The target is the DNA-directed RNA polymerase sigma-70 factor from Bacteroidota.

Target sequence: MGDSEVIKMYLKYQSEQCFSLLYNRYVKKVYAKCISILKEESLARDATQEIFLKIFLNLIRFEEKARFSTWVYAITYNYCIDFLRRSKKAVELFSDDFDKITDIEDEVSDEVLLNMEIGQLKSVLDSLALGDRLMLLMKYQDDLSIKEISLIVSKSESAVKMQLKRAKAKAQKNRMILEENEKKSK

Starting minibinder sequence: MTPLEQAIAVYRALRRGPRGDPLRIAREYMRDLNRRIDDADPDELAELADATELYRLSIILFD

Backbone model:
Amino acid sequence: MGDSEVIKMYLKYQSEQCFSLLYNRYVKKVYAKCISILKEESLARDATQEIFLKIFLNLIRFEEKARFSTWVYAITYNYCIDFLRRSKKAVELFSDDFDKITDIEDEVSDEVLLNMEIGQLKSVLDSLALGDRLMLLMKYQDDLSIKEISLIVSKSESAVKMQLKRAKAKAQKNRMILEENEKKSK
Amino acid sequence: MTPLEQAIAVYRALRRGPRGDPLRIAREYMRDLNRRIDDADPDELAELADATELYRLSIILFD
């Protein structure tokens, strides 16, 4: 049974079984996106609960101009963006210095070295503006079309194309800077 | 090999330049991780999200 059919049944009969079916289809995907954006499991769990509340309070307004999955992702992205902009979480995430201080005192193992390399590579995307990072996620992980992205972020298709081009170029530049710094450290 | 270790290995191979079809391999592995999200428990999802982010980075940088 497709999402459109389940939504129609929910709106007609207000069945909790239809609610549960949609929740079970999307809860893991929403959580995975929240963990990717918020970087903290407790925040991602809280966000997932709030996002599903928003989904179901607004389900009657879903107009099928896009796939339901796209609409779910739009609510997810917008919630996480708003959360990070309103909270001082972005300021606390600048406290990467906490991790540097504690990590320096640990024994250096192959596992520690691997985790440091992973962190450095992830920093390439994390150094981008939040909107750029999320737009690259929409394009390259969720495989959304330019039209779908434009609806989610409320920009023209040409603005989306230009932002993606610039975000990709920034990621490439940041990777080159990271590699240059690695050479200096060795 | 964990999903994260595998993603790093693919990134390293792409950095050295194309040998065979490493971008195709990266996309195939990312699709496999996306299928695993449907069956994963919450603790596993964090590692799968990290691995997927590295594959996304690889595709952005080298496609």

Every structure and every effect on binding described here is a computational prediction, not a measurement.

The first step makes the binder replacements A40Q and F62W, which lower predicted binding relative to the starting design. Originally, loop residue A40 makes a backbone hydrogen bond to target K28, and F62 in helix 3 lies against target R175. The variant cannot be placed reliably on the target, so its contacts offer no explanation. The starting design remains the current lead.

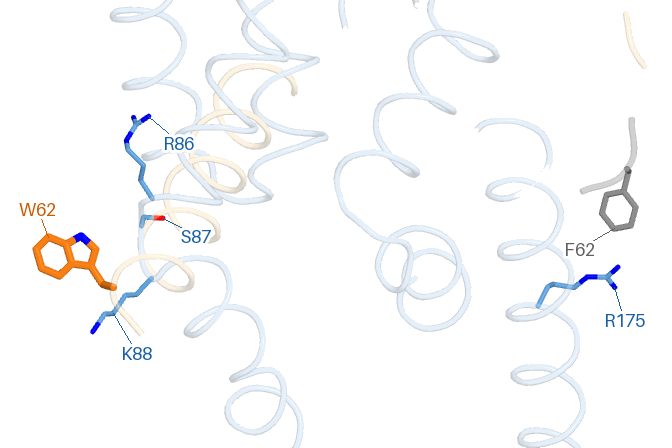
F62W is shown near target R175 with the variant laid onto the earlier design's pose, the old side chain in gray, the new one in orange and target residues in blue. Here and below, any dashes link polar atoms that lie close in one sampled model; a bond that most other predictions lack is treated as absent in the text.

In the mutant carrying Y11F and L61W, computed binding is diminished. In the current lead, Y11 in helix 1 rests on target L121, while L61 in helix 3 fits against target A171, Q172 and R175. No dependable complex emerges for the mutant. Tryptophan may be too large for the leucine's site, although the loss of the tyrosine hydroxyl could also matter. Neither replacement is kept.

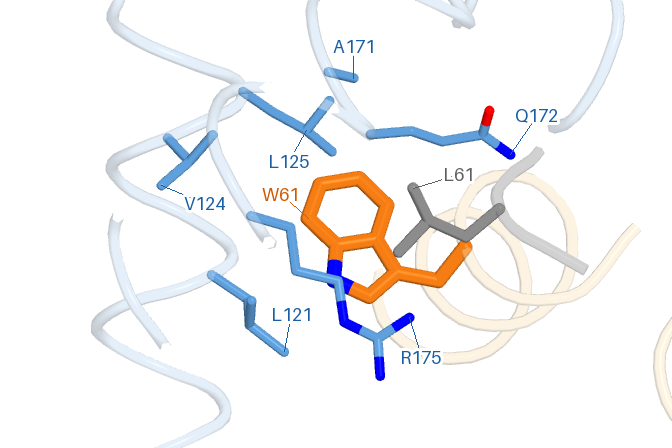
L61W is shown with target V124, A171, Q172 and R175.

The N34Q and A46V variant is predicted to bind more strongly than the current lead. Position 34 in helix 2 only grazes target Q141, whether as asparagine or glutamine. In helix 3, A46 scarcely reaches target I35 and E41, whereas valine packs against E41. Its extra methyl groups plausibly fill space that alanine leaves open, though the effect of N34Q cannot be separated out. Both replacements enter the current lead.

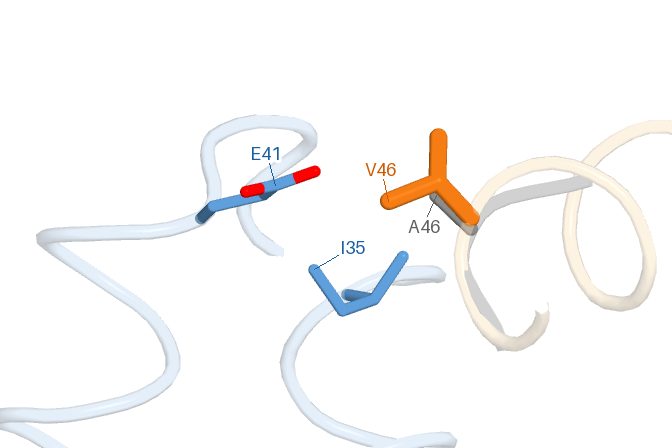
A46V is shown with target I35 and E41.

Next come M30L and F62Q, with binding expected to be far looser than in the current lead. M30 in helix 2 lies against target Q141, and F62 has no consistent partner in this lead. The variant has no well-defined bound position. Branched leucine may fit poorly where flexible methionine lay, but the contacts do not account for so large a loss. The pair is discarded.

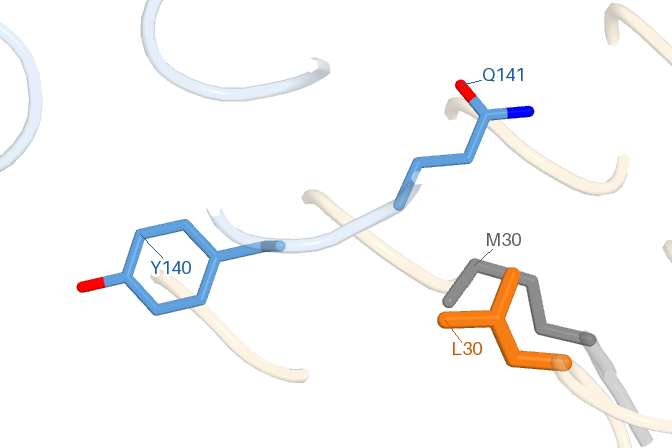
M30L is shown with target Y140 and Q141.

If the binder undergoes M30R and V46P, its complex is predicted to form less readily. R30 exchanges methionine's packing on target Q141 for a hydrogen bond to the backbone of target Y140 and a salt bridge with D143. P46 touches target I35 as well as E41. These contacts look favorable, so the cost may lie elsewhere: proline lacks the amide hydrogen used in helical hydrogen bonds and could disturb helix 3. The current lead stands.

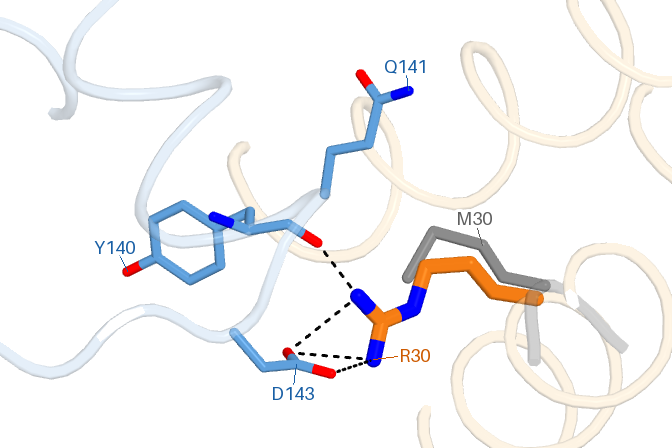
M30R is shown with target Y140, Q141 and D143.

Here E53L and L57F, both in helix 3, sharply lower predicted binding. E53 forms a salt bridge with target K39 and rests against K122, although it also sits near the like-charged D126. L57 occupies a hydrophobic patch of target L121, V124 and L125. The variant yields no trustworthy complex and is dropped. Leucine cannot supply the salt bridge, and phenylalanine may crowd the patch.

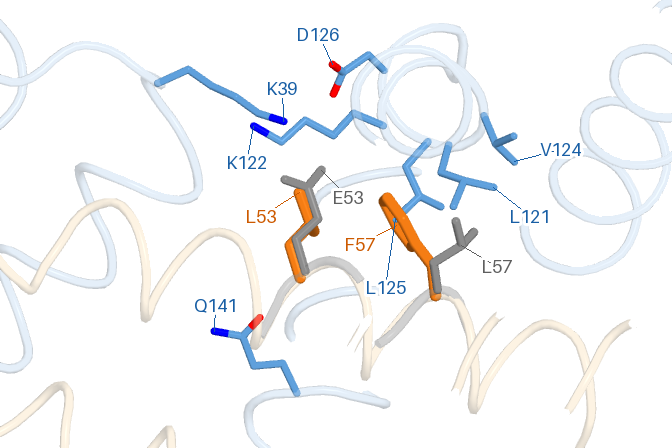
L57F and E53L are shown with target K39, L121, K122, V124 and L125, with the variant laid onto the earlier design's pose.

With L57A and I60F in helix 3, modelled binding is diminished. A57 still touches target L121 and L125 but no longer reaches V124. F60 keeps isoleucine's contacts with target L136, Y140 and K168 and adds A167 and A171. Elsewhere, binder R31 gains a salt bridge with target D143, while binder R15 loses one with target E182. The ring's wider reach may fail to repay the thinner packing at position 57. Neither replacement is retained.

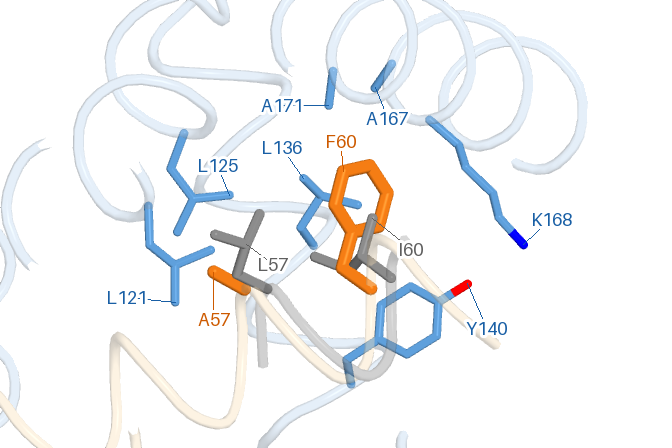
I60F and L57A are shown with target L121, L125, L136, Y140 and K168.

The E53M and L57I variant seems, by prediction, to bind far less strongly than the current lead, which is retained. Its position on the target is uncertain. Methionine removes the charge that pairs with target K39, and isoleucine changes the shape offered to target L121, V124 and L125 by branching closer to the backbone. As in the earlier step at these two positions, either change could be responsible.

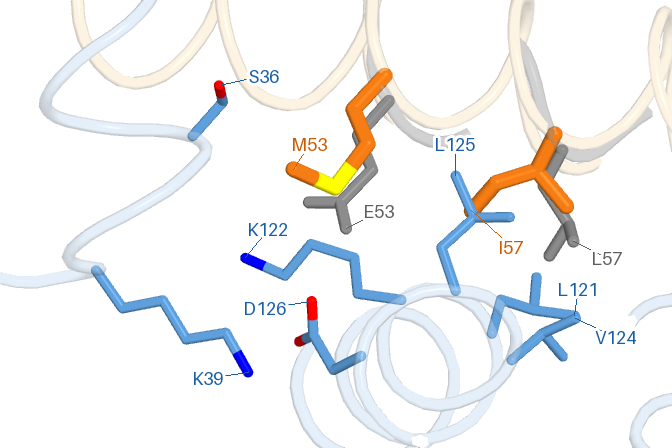
L57I and E53M are shown with target K39, L121, V124 and L125.

For M30Q and D63N, the prediction is much looser binding. Glutamine puts a polar amide where M30 packs against target Q141. Asparagine neutralizes the side chain of the binder's terminal D63, which makes a backbone hydrogen bond to target K168. Losing negative charge near that lysine may be costly, but no reliable complex is available to support the idea. The current lead is unchanged.

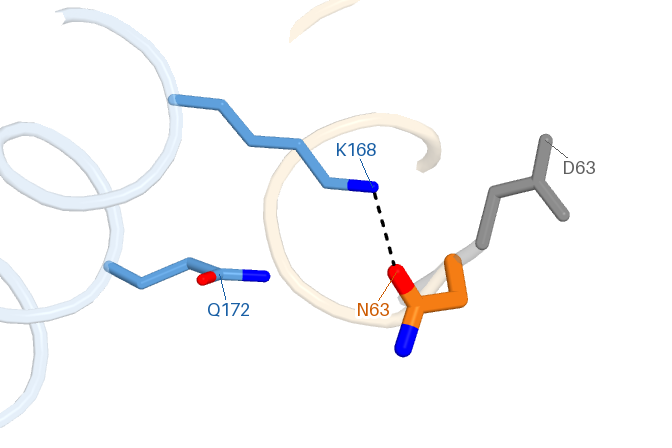
D63N is shown with target K168 and Q172.

If the binder takes I8Q and F62D, the complex is expected to form far less readily. I8 in helix 1 packs against target L114 and I118, a nonpolar surface that probably suits glutamine poorly. Aspartate adds a charge at position 62, which has no stable target contact in the current lead. The variant finds no convincing placement, leaving the share of each replacement unknown, and is set aside.

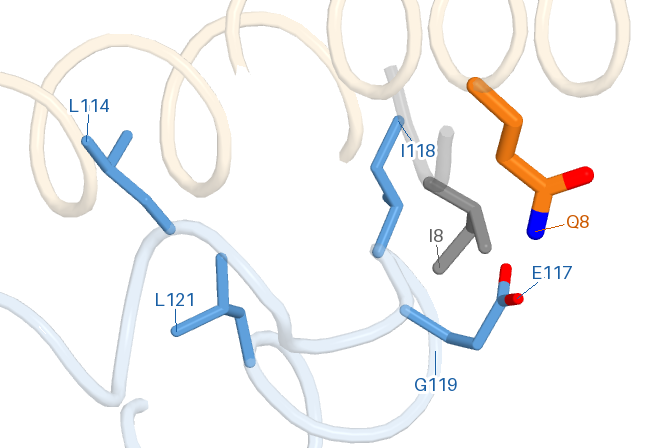
I8Q is shown with target L114, E117 and I118.

Here L4V and R56A greatly raise predicted binding. V4 in helix 1 preserves leucine's contact with target I118. In helix 3, R56 lies across target L137, Y140 and Q141 and hydrogen bonds to Q141, whereas alanine keeps only the packing on Q141.

The gains appear elsewhere. Binder R31 forms a salt bridge with target D143, Q34 hydrogen bonds to the backbone of target Q141, and L45 meets target K28. Binder E53 is no longer close to target D126, although I60 gives up its packing on target K168. Removing the bulky arginine may let the helices settle more closely on the target, with L4V possibly contributing. A side chain with many contacts is thus not necessarily the best occupant of its site. This variant becomes the current lead.

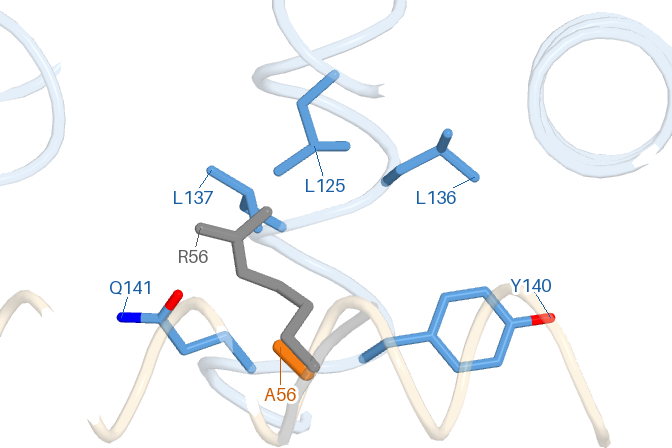
R56A is shown with target L137, Y140 and Q141.

In the M30K and L45I mutant, predicted binding is enhanced. K30 retains methionine's packing on target Q141, hydrogen bonds to the backbone of target Y140 and Q141, and takes over the salt bridge with target D143 from binder R31. Lysine seems to suit this site because it combines a flexible hydrocarbon stem with a charged tip. Arginine made similar polar contacts in a variant that fared worse, but there it was accompanied by V46P.

In helix 3, I45 adds target A32 to leucine's contacts with K28 and Y31, so it may share the credit. Binder D63 also gains a salt bridge with target K168, while R15 loses one with target E179. Both replacements are carried forward.

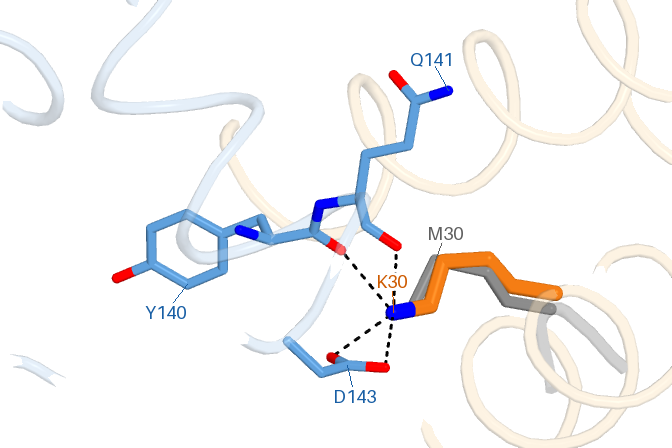
M30K is shown with target Y140, Q141 and D143.

The Q34M and E53P variant is computed to bind far less strongly than the current lead. M34 rests on target K29 and gives up the hydrogen bond to the backbone of target Q141. P53 loses the salt bridge with target K39 and only brushes S36, L125, L137 and Q141. Both lost polar contacts may matter, and a proline within helix 3 is likely to distort it. The variant is discarded.

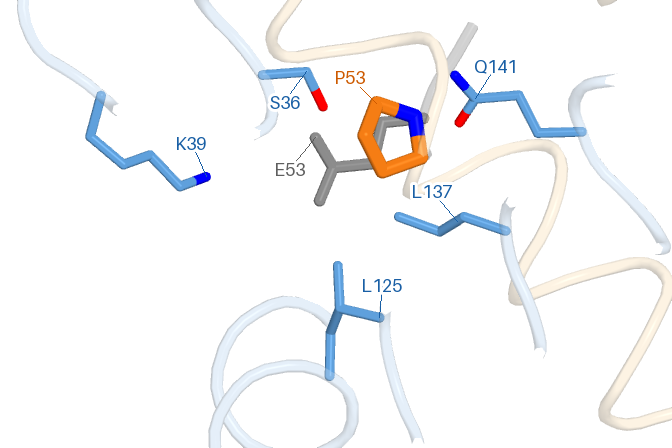
E53P is shown with target S36, K39, L125, L137 and Q141.

The step to I8E and A56L gives much looser modelled binding. Glutamate leaves the site that I8 occupies on target L114, E117 and I118 and touches L121 instead. L56 reaches target Y140 in addition to Q141. Helix 1 appears to shift: V4 loses target I118, R12 loses its salt bridge with target E117, and Y11 now meets target R175 and E179. An acid is probably unwelcome on a hydrophobic patch beside target E117, and renewed bulk at position 56 may add to the cost. The current lead stays.

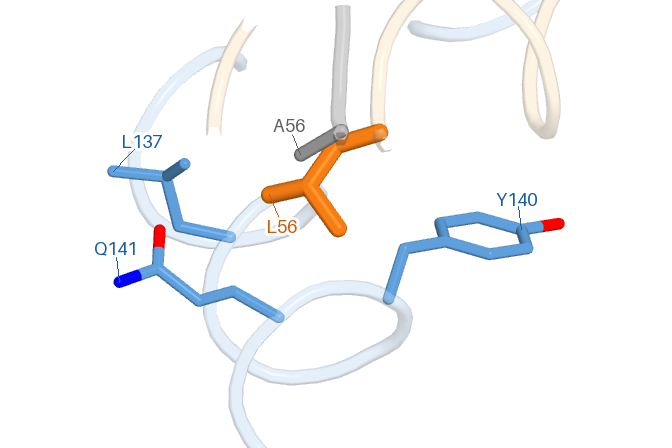
A56L is shown with target L137, Y140 and Q141.

If the binder undergoes Q6E and S58N, its complex is predicted to form about as readily. Position 6 in helix 1 has no lasting target contact before or after, and position 58 in helix 3 only skims target L121 in either form. Binder R15 gains a salt bridge with target E179, and E53 a hydrogen bond to target S36, without evident benefit. The replaced positions seem peripheral, and the current lead is kept.

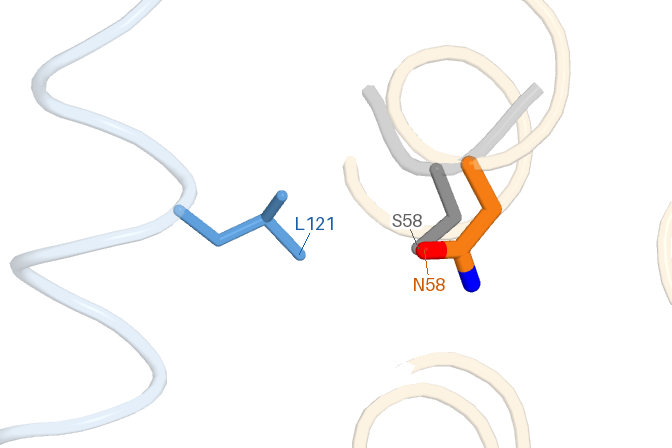
S58N is shown with target L121.

Here I45W and E53A greatly lower computed binding. Of isoleucine's partners, target K28, Y31 and A32, tryptophan keeps only Y31, and binder I37 and A40 also lose their hold on target K28. A53 cannot pair with target K39 and instead touches L93 and F94, while binder D50 hydrogen bonds to target S95. These new partners suggest a rearranged interface, perhaps caused by the large ring, the missing charge or both. Neither replacement is adopted.

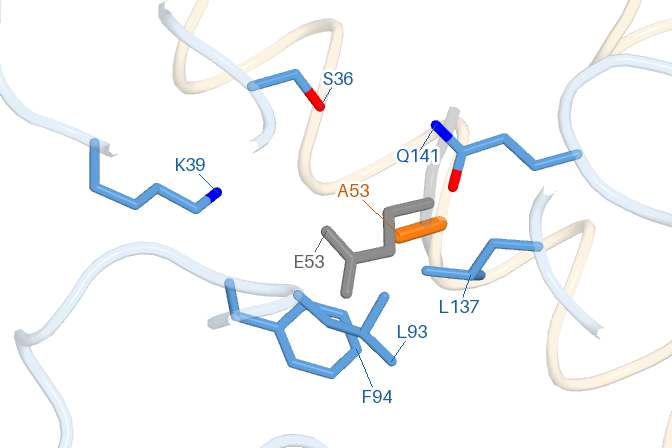
E53A is shown with target K39, L93 and F94.

With L57F and I59Y in helix 3, predicted binding is diminished. F57 keeps leucine's contacts with target L121, K122 and L125 and adds L137, while Y59 lies against target Y140 as isoleucine does. Binder I8 loses contact with target E117, and T52 trades packing on target Q141 for a hydrogen bond. The contacts give no clear cause, though the rings may fit less comfortably than the aliphatic side chains. The current lead stands.

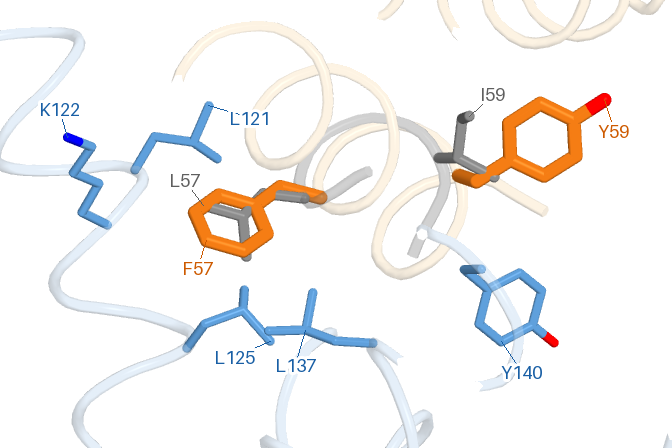
L57F and I59Y are shown with target L121, K122, L125, L137 and Y140.

The best design overall carries L4V, M30K, N34Q, L45I, A46V and R56A. Its interface is modelled with confidence, and it is predicted to bind far more strongly than the starting design.

Final sequence: MTPVEQAIAVYRALRRGPRGDPLRIAREYKRDLQRRIDDADPDEIVELADATELYALSIILFD

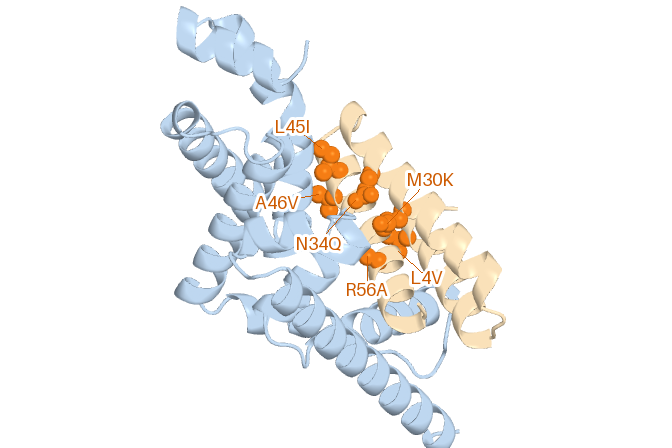
The whole final complex is shown with the target in pale blue, the binder in pale orange and the side chains that differ from the start as orange spheres.

Against this target, the predictions favor a binder that covers the nonpolar surfaces mainly with aliphatic side chains. Binder V4 and I8 meet the patch around target L114 and I118, L54 and L57 continue across target L121 and L125, and I60 and L61 reach target L136, Y140 and A171. Binder I37, I45 and V46 supply compact, branched packing along the target stretch from K28 to E41.

Around this packing, the predictions favor matched polar groups: lysine at binder position 30 for target D143 and the nearby backbone, glutamine at 34 for the backbone of target Q141, glutamate at 53 for target K39, and aspartate at 63 for target K168. Binder position 56, beside target Q141, appears best kept small.

Because the replacements come in pairs, each preference is an inference. With that limit, the predictions argue against polar residues at binder position 8, loss of the acid at 53, proline in helix 3, tryptophan at 45 or 61, and exchanging L57 or F62. They also give no reason to prefer a larger side chain merely because it touches more of the target.